# Mutating an antibody Fv against a Caulobacteraceae tail assembly chaperone

The binder covered several helices and two loop stretches of a tail assembly chaperone from a Caulobacteraceae bacterium, a surface mixing hydrophobic patches, charged side chains and exposed backbone. All structures and binding effects here came from prediction, not laboratory measurement.

Target sequence: MALTREQIKAKRGVRPRVPVEVPELGGTVYVARMTARERDDFEFMVTGGKVGMPTTPKNIRAKFCTLVCVKEDGTRMFEEDDAEWIGDLDTNVVQAIVDEGFRLNGIGVNALEDATKN

Starting Fv: VH: QVQLVQSGAEVKETGESLNISCKVSGNSSRYAWDSWVRQMPGNGLEWMGRILPSRSITNYRPSFQGHVTISADKSTSTAYLQWRSLKASDTAMYYCARRELESLFSRNFPGWLGIWGQGTMVTVSS VL: EIVMTQSPLTLPVTPGAPASISCRSSQSLETPEVDISLDWYLQKPGQSPQLLIYLVSNRFSGVPDRFSGSGSGTDFTLKISRVEAEDVGVYYCMQSTYWPDFGQGTRLEIK

Here is the predicted structure of the unmutated complex.
């Protein structure tokens, strides 16, 4: 049965999310599949952005966290500027988020393919 | 184990075309830059340019722009360095090297140009 | 184009002694938006180059801890705390904060 324009529009922001245990903080952070816009932002960040500067963005792990972290209801947890303080968190916390974000968003080798098939 | 396997040595004459290849062996990241590096006989290393195969984005050192073409075939995981018309000064060893993006995000994996091909010697005579 | 100047160009070292290689860029590699991308590579005789250090100071996987990198601005250093015979070869710095430029190389020799 073909979807209507309004049925598609009603699904804005609806995407898979998974809990990630972060015992260093005593809780759980939700990591989501990026929206199309967020995926474009990620690709701009990692493909150079600006002519003449190959890209190694400062604080790249924290910036990625702002793209993939969501609240339990699936809405964005962080704004872009939050990367500044996220970069000061325990490296194991940030890495756990990054690892799951890669898996869920089909980035990197093998493990990300498995996540997108689930 | 990701490996870069380059095509064999080439002996050519000036004015001929040439296409050398760099094939990724093993499971490789979707987001990786493949660079070409020239080493002229008795000299140091010289970065020529790169390609992001997933998006077909290329960047060239200005001195090589227009002289060589960098391309890739995603279906075969192969990057290419091509000349339409070789010069004697193109005699060199050519390396491909890979920069896998996820290495920036992993505490346990190699960084930057950590994966190098074995080199392709190109000899151009008149 | 950024000129990367290495010093010394030839470095004879007694086995077991420390070694230090300098790399200077013609302009600062510091920017507000990206990390300093300064790498060190070793090309052993007859081999392809291999990555030793990336982003100034991070050791590549499998690189012994006797290798360390440091620096900022225009001045960068690779140190080997105790040179071994297997360390012989040509060392290159490379910046890629901008479009990549290699240094001219430093040949490390055992005397």
């Amino acid at each position: 049965m073909a979807l209507t324009r309004e049925q598609i529009k009603a699904k804005r922001g609806v995407r898979p999310r998974v809990p990630v245990e972060v015992p260093e903080l005593g809780g759980t952070v939700y990591v989501a599949r990026m929206t199309a816009r967020e995926r474009d932002d990620f690709e701009f960040m990692v493909t150079g952005g600006k002519v003449g500067m190959p890209t190694t963005p400062k604080n790249i792990r924290a910036k990625f966290c702002t793209l993939v972290c969501v609240k339990e209801d699936g809405t964005r947890m962080f704004e872009e500027d939050d990367a500044e303080w996220i970069g000061d968190l325990d490296t194991n916390v940030v890495q756990a988020i990054v690892d799951e974000g890669f898996r869920l968003n089909g980035i990197g080798v093998n493990a990300l393919e498995d996540a997108t098939k689930n | 184990q990701v490996q870069l396997v380059q095509s064999g040595a080439e002996v050519k004459e000036t004015g001929e075309s040439l296409n050398i290849s760099c094939k990724v062996s093993g499971n490789s990241s979707r987001y990786a830059w493949d660079s070409w590096v020239r080493q002229m006989p008795g000299n140091g290393l010289e970065w020529m340019g790169r390609i992001l195969p997933s998006r077909s984005i290329t960047n060239y050192r200005p001195s090589f722009q227009g002289h060589v073409t960098i391309s890739a075939d995603k279906s075969t995981s192969t990057a290419y360095l091509q000349w339409r018309s070789l010069k004697a000064s193109d005699t060199a060893m050519y390396y491909c090297a890979r920069r896998e993006l996820e290495s920036l995000f992993s505490r346990n994996f190699p960084g930057w140009l950590g994966i190098w091909g074995q080199g392709t010697m190109v000899t151009v005579s008149s | 184009e950024i000129v990367m100047t290495q010093s010394p160009l030839t470095l004879p070292v007694t086995p077991g002694a420390p070694a230090s290689i300098s790399c200077r860029s013609s302009q600062s590699l510091e920017t507000p938006e990206v990390d300093i991308s300064l790498d060190w590579y070793l090309q052993k005789p007859g081999q392809s180059p291999q990555l030793l250090i990336y982003l100034v100071s991070n050791r590549f996987s499998g690189v012994p801890d006797r290798f360390s990198g440091s620096g900022s601005g225009t001045d960068f250093t690779l140190k080997i705390s105790r040179v071994e015979a297997e360390d012989v070869g040509v060392y290159y710095c490379m910046q890629s904060t901008y479009w990549p430029d290699f240094g001219q190389g430093t040949r490390l020799e055992i005397k």

H: marks heavy-chain residues and L: light-chain residues; target residues carry no prefix. Numbering is sequential along each chain. Each candidate was compared with its parent, the best design up to that point.

## H:R30->N

When it came to H:R30->N, predicted binding got better. In CDR-H1, H:R30 had sat near the like-charged R39. Asparagine probably relieved that repulsion, and it hydrogen-bonded to the backbone of G106 and G108. H:S106 also gained a backbone hydrogen bond to R61. This candidate became the parent.

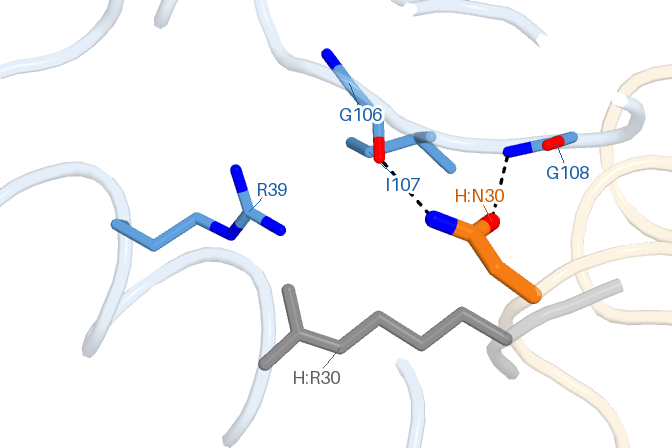
H:R30->N near R39, G106, I107 and G108, with the old side chain gray, the new one orange and target residues blue. These views use one predicted model apiece and draw its polar contacts as dashes; the description keeps to bonds found in a majority of the models.

## H:N27->T/H:S28->G/H:Y31->K/L:T97->N

Binding was modelled for H:N27->T/H:S28->G/H:Y31->K/L:T97->N, which hurt it badly. No reliable complex emerged. H:N27 had rested on V109, and H:Y31 had hydrogen-bonded to R39 and E43, while H:S28 and L:T97 only grazed the target. Lysine near R39 may have reintroduced repulsion, but no single mutation could be blamed.

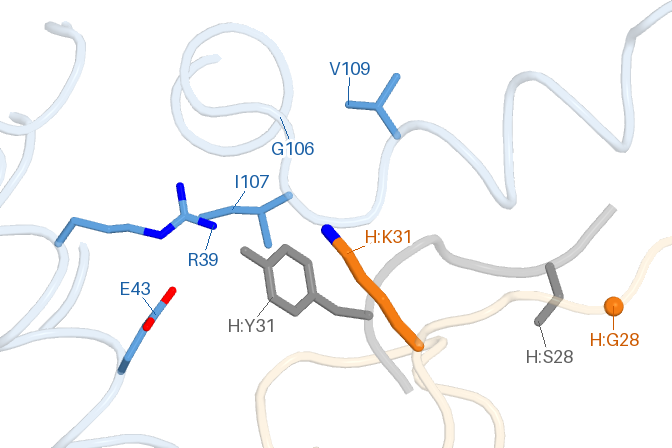
H:Y31->K and H:S28->G with R39, E43, G106, I107 and V109.

## H:N27->L/H:S29->M/H:Y31->A/L:S37->A

Compared with the parent, H:N27->L/H:S29->M/H:Y31->A/L:S37->A showed a large loss of predicted affinity. Its placement was uncertain. Alanine could not supply the hydrogen bonds of H:Y31, but the contacts of H:N27 with V109 and H:S29 with G108 were also at stake. L:S37 had merely brushed T55.

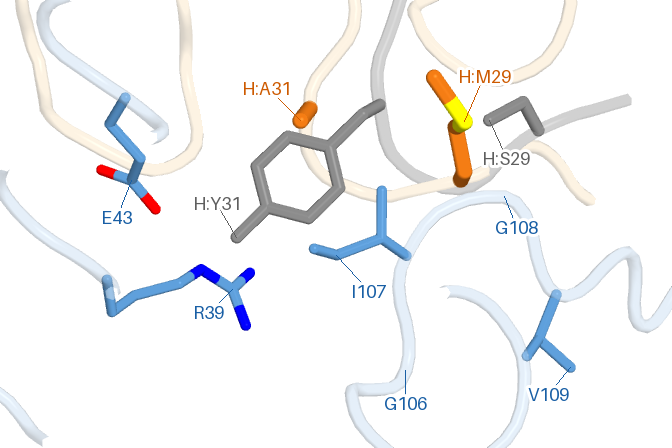
H:Y31->A and H:S29->M with R39, E43 and the G106–V109 loop.

## H:L101->N/L:P32->S

The H:L101->N/L:P32->S mutant was expected to bind far less avidly than the parent. It had no dependable pose. H:L101 in CDR-H3 had packed against F42 and V46, a hydrophobic patch ill suited to an amide. L:P32 hardly reached K58, although it may have shaped CDR-L1.

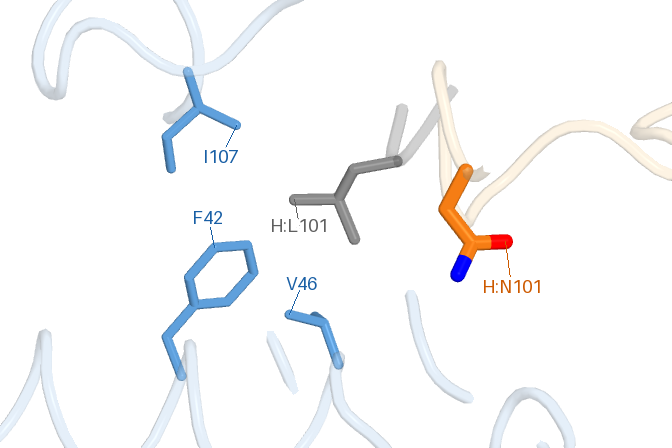
H:L101->N beside F42, V46 and I107.

## L:V34->T

The binder with L:V34->T was predicted to bind about as avidly as the parent. Valine in CDR-L1 had contacted M53, T55 and T56; the similarly sized threonine kept only T56. The hydrogen bond from H:R107 to N92 also disappeared, suggesting some slack in these contacts. The parent was retained.

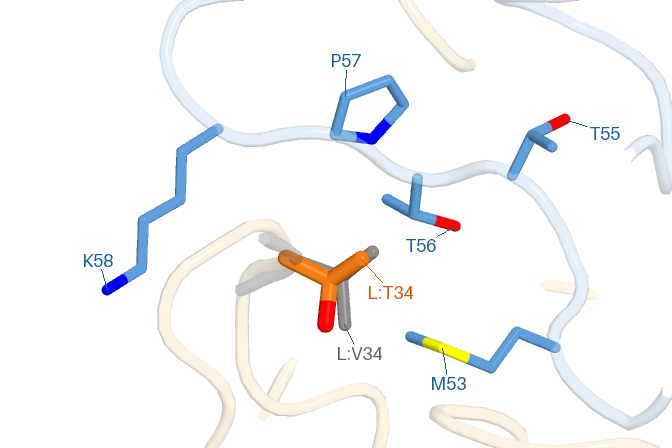
L:V34->T beside M53 and T55–K58.

## H:Y31->N/H:R55->H/H:S106->Q/L:E33->Y

Here is what H:Y31->N/H:R55->H/H:S106->Q/L:E33->Y did: it sharply lowered predicted affinity. The complex could not be placed with confidence. Both H:Y31 and H:R55 had engaged E43, so that glutamate may have lost its partners. H:S106 and L:E33 had bonded through backbone to R61 and K58, making their side-chain changes harder to judge.

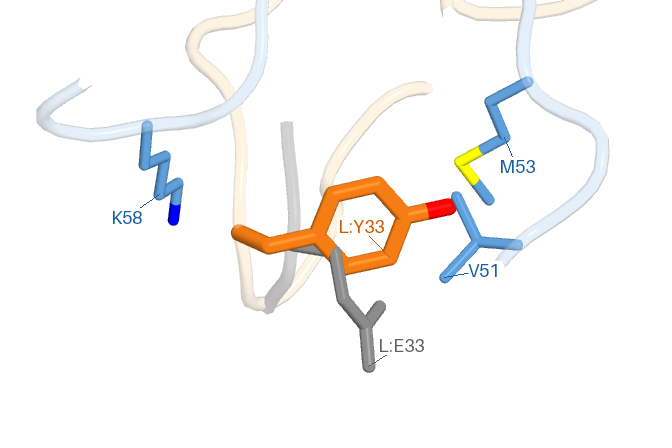
L:E33->Y near V51, M53 and K58, with the variant laid onto the parent's pose.

## H:N30->T/H:R55->L/H:L101->F/L:W99->F

With H:N30->T/H:R55->L/H:L101->F/L:W99->F, predicted binding got much worse. No trustworthy pose remained. The mutations removed the amide that bonded to G106 and G108 and the charge that paired with E43. They also reshaped the side chains facing F42, V46 and P54, so individual effects could not be separated.

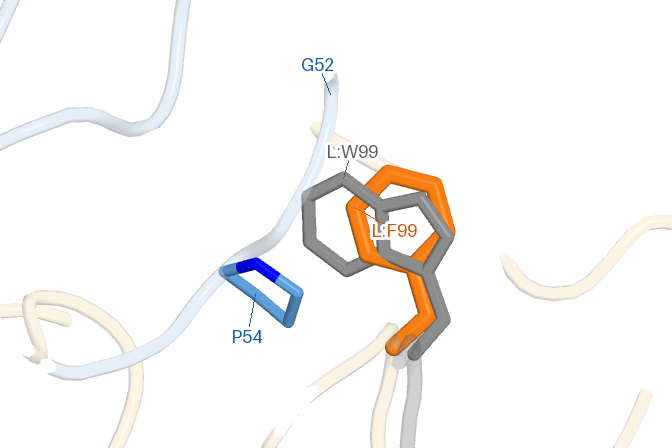
L:W99->F near G52 and P54, with the variant laid onto the parent's pose.

## H:R55->Y

Binding was computed for H:R55->Y, which hurt it severely. This CDR-H2 mutation alone left the pose uncertain. Arginine had packed against E43 and formed a salt bridge that neutral tyrosine cannot make. Together with the histidine and leucine candidates, this suggested a need for positive charge here.

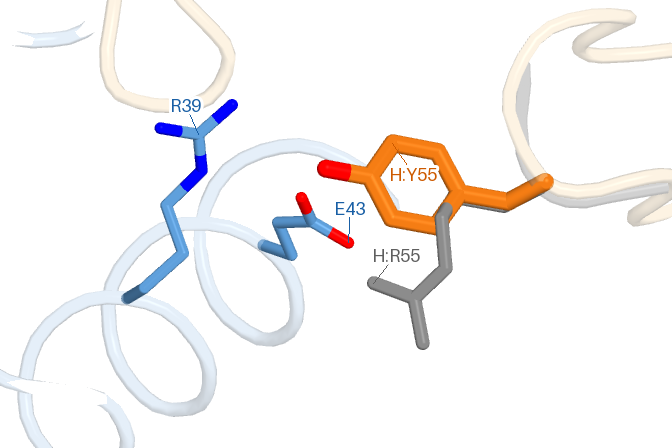
H:R55->Y near R39 and E43, with the variant laid onto the parent's pose.

## H:R50->N/H:L52->W

Relative to the parent, H:R50->N/H:L52->W showed a gain in predicted affinity. Both original CDR-H2 residues had only skimmed the target around T47. H:N50 hydrogen-bonded to the G52 backbone, while H:W52 lightly touched E43, T47 and G52. H:W33 shifted from V46 and T47 to P54, and H:Y31 gained F42. A closer fit to the glycine-containing loop may explain the gain, and the pair was carried forward.

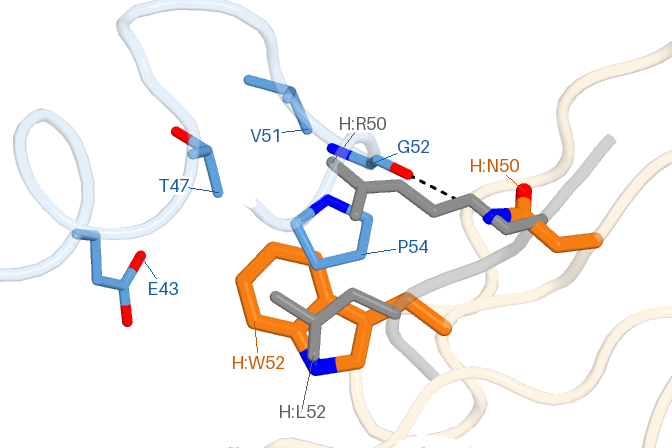
H:R50->N and H:L52->W with E43, T47, V51, G52 and P54.

## H:N59->G

The H:N59->G mutant was expected to bind much as the parent did. Glycine gave up this CDR-H2 residue's hydrogen bond to the G52 backbone, while L:T31 gained a backbone hydrogen bond to K58. The lost bond was apparently dispensable or offset. The parent stayed.

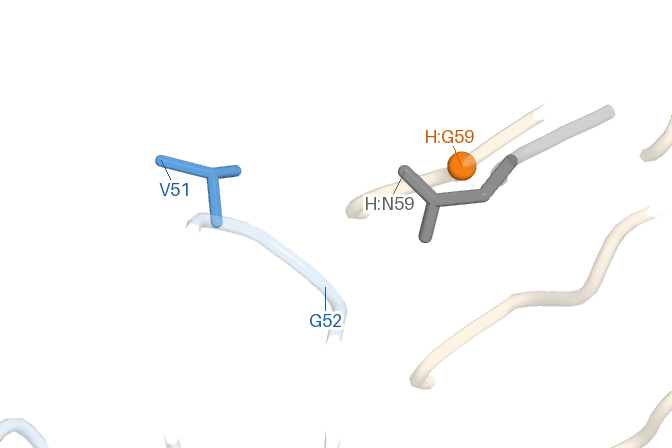
H:N59->G beside V51 and G52.

## H:Y31->E/L:V34->Q

The binder with H:Y31->E/L:V34->Q was predicted to bind about as avidly as the parent. Glutamate traded the tyrosine's hydrogen bonds and its packing on F42, E43 and I107 for a salt bridge with R39, which may have compensated. L:Q34 kept T55 and T56 but lost P57. Neither mutation was kept.

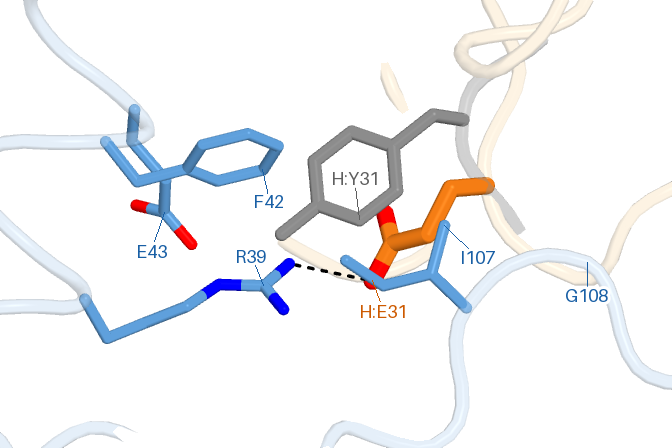
H:Y31->E with R39, F42, E43, I107 and G108.

## H:R55->K/H:R99->H/L:D35->E/L:L55->Y

The effect of H:R55->K/H:R99->H/L:D35->E/L:L55->Y was to raise predicted affinity. H:K55 preserved the E43 salt bridge, and H:H99 stayed on P54 but lost arginine's bond to the T55 backbone. L:E35 kept its backbone bond to T56 and packing on T56 and K58; L:Y55, like leucine, lay against T56.

Elsewhere, H:N50 and H:N59 gained contact with M53, and H:R107 bonded to N92. Tighter enclosure of M53 may have helped, but no mutation could be credited alone. All four entered the parent.

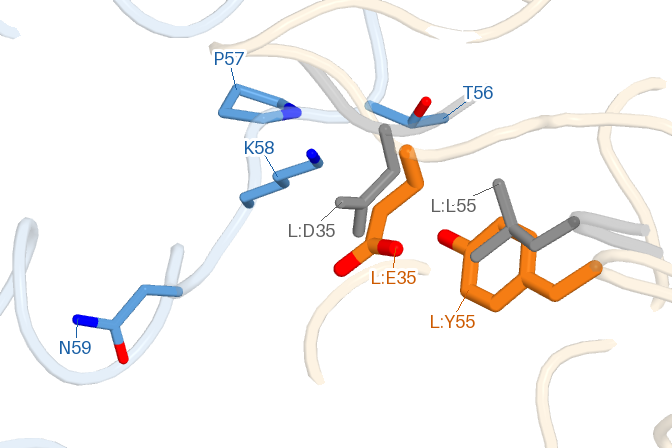
L:D35->E and L:L55->Y along T56, P57, K58 and N59.

## H:S28->W/H:R107->L

When it came to H:S28->W/H:R107->L, predicted binding got far worse. The pose shifted. H:S28 had skirted G108–A111, whereas tryptophan grazed K117. In CDR-H3, H:L107 exchanged the N92 hydrogen bond for packing on I60, R61 and F102. The new hydrophobic contacts apparently did not offset the displacement, which pulled H:W47 and H:N50 off M53.

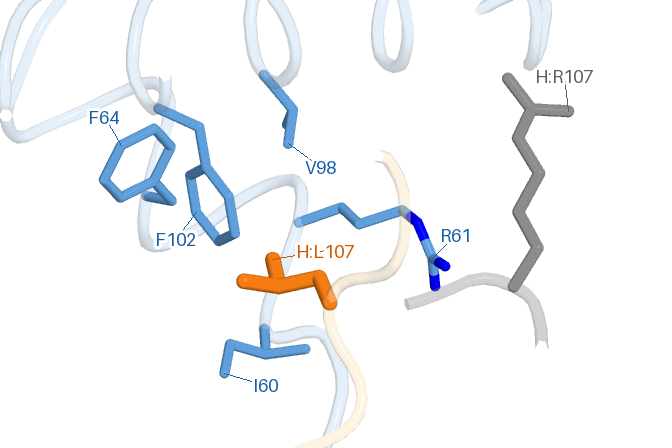
H:R107->L with I60, R61, F64, V98 and F102, with the old binder laid onto the new pose.

## H:Y31->D

Binding was modelled for H:Y31->D, which hurt it greatly. Aspartate formed a salt bridge with R39 but lost the tyrosine's contacts with F42, E43 and I107. The CDR-H3 bonds from H:S106 to R61 and H:R107 to N92 also went. Glutamate had been tolerated, perhaps through its longer reach, though with a different parent and a companion mutation.

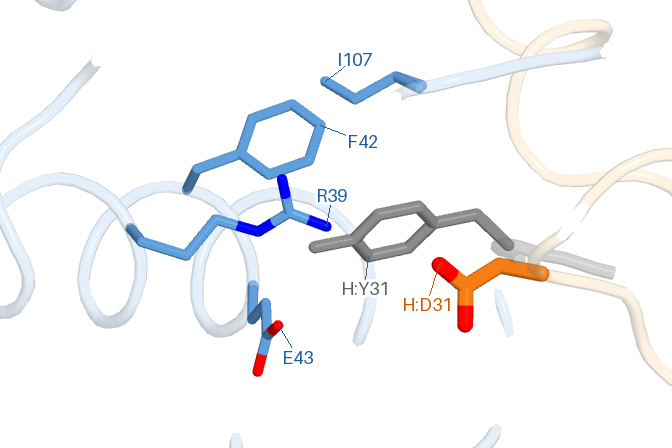
H:Y31->D with R39, F42, E43 and I107.

## H:L101->F

Compared with the parent, H:L101->F showed a large loss of predicted affinity. Phenylalanine still contacted F42 and V46, so local contacts did not explain the drop. However, H:W47, H:N50 and H:N59 all lost M53, suggesting that the larger ring disturbed how the Fv sat.

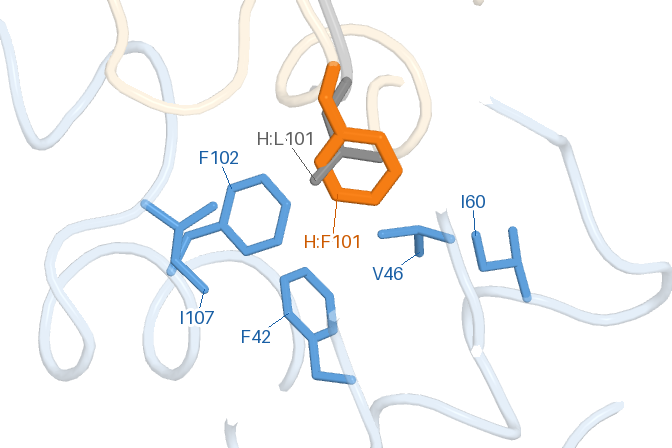
H:L101->F among F42, V46, I60, F102 and I107.

## L:W99->L

The L:W99->L mutant was expected to bind less avidly than the parent. Leucine in CDR-L3 still touched M53, but neighbouring L:P100 no longer did. Hydrogen bonds gained at Q95 and T56 did not make up the difference. The broad indole probably covered the methionine better, and tryptophan was retained.

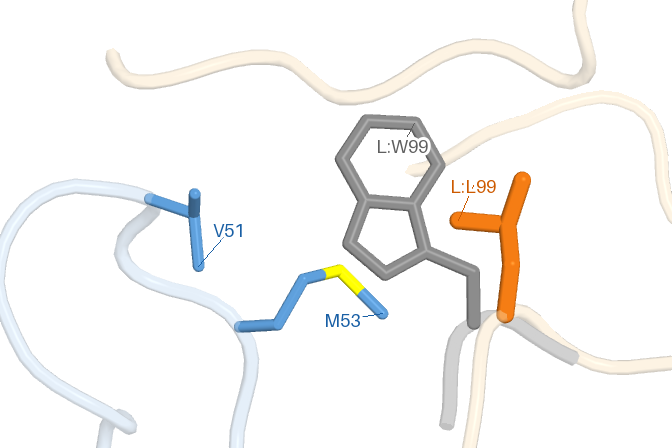
L:W99->L beside V51 and M53.

## The resulting design

The best design carried H:R30->N/H:R50->N/H:L52->W/H:R55->K/H:R99->H/L:D35->E/L:L55->Y. It was predicted to bind far better than the starting Fv, with a confidently modelled interface.

Final Fv: VH: QVQLVQSGAEVKETGESLNISCKVSGNSSNYAWDSWVRQMPGNGLEWMGNIWPSKSITNYRPSFQGHVTISADKSTSTAYLQWRSLKASDTAMYYCARHELESLFSRNFPGWLGIWGQGTMVTVSS VL: EIVMTQSPLTLPVTPGAPASISCRSSQSLETPEVEISLDWYLQKPGQSPQLLIYYVSNRFSGVPDRFSGSGSGTDFTLKISRVEAEDVGVYYCMQSTYWPDFGQGTRLEIK

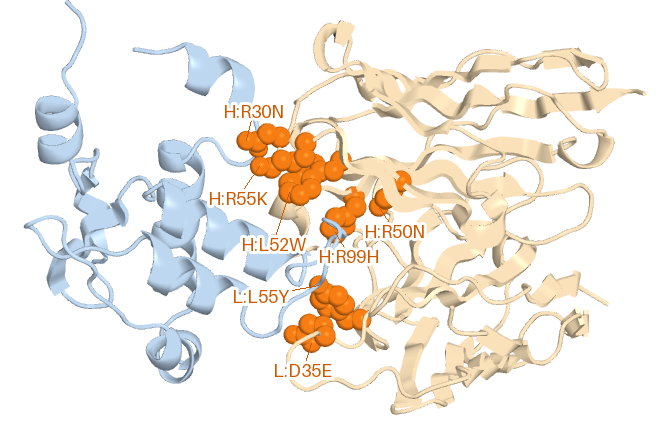
The whole final complex, with the target pale blue, the binder pale orange and side chains differing from the start as orange spheres.

## What the target wanted

On the helical face, the predictions favored a positive side chain at H:55 opposite E43 and leucine at H:101 against F42 and V46. Tyrosine at H:31 spanned R39, F42, E43 and I107, while neutral asparagine was preferred to arginine at H:30. H:F105 sat among I60, R61, F64, V98 and F102, although it was never mutated.

Along the G52–K58 loop, the predictions favored enclosing M53 with H:W47, H:N50, H:N59, L:W99 and L:P100, with H:W52 against T47 and G52. CDR-L1 paired backbone to backbone with T56 and K58. Polar replacements at L:34 and glycine at H:59 were tolerated.

The changes to avoid were loss of charge at H:55, aspartate at H:31, phenylalanine at H:101 and leucine at L:99. A new salt bridge or extra hydrophobic contact did not improve predicted binding when the surrounding interface came loose.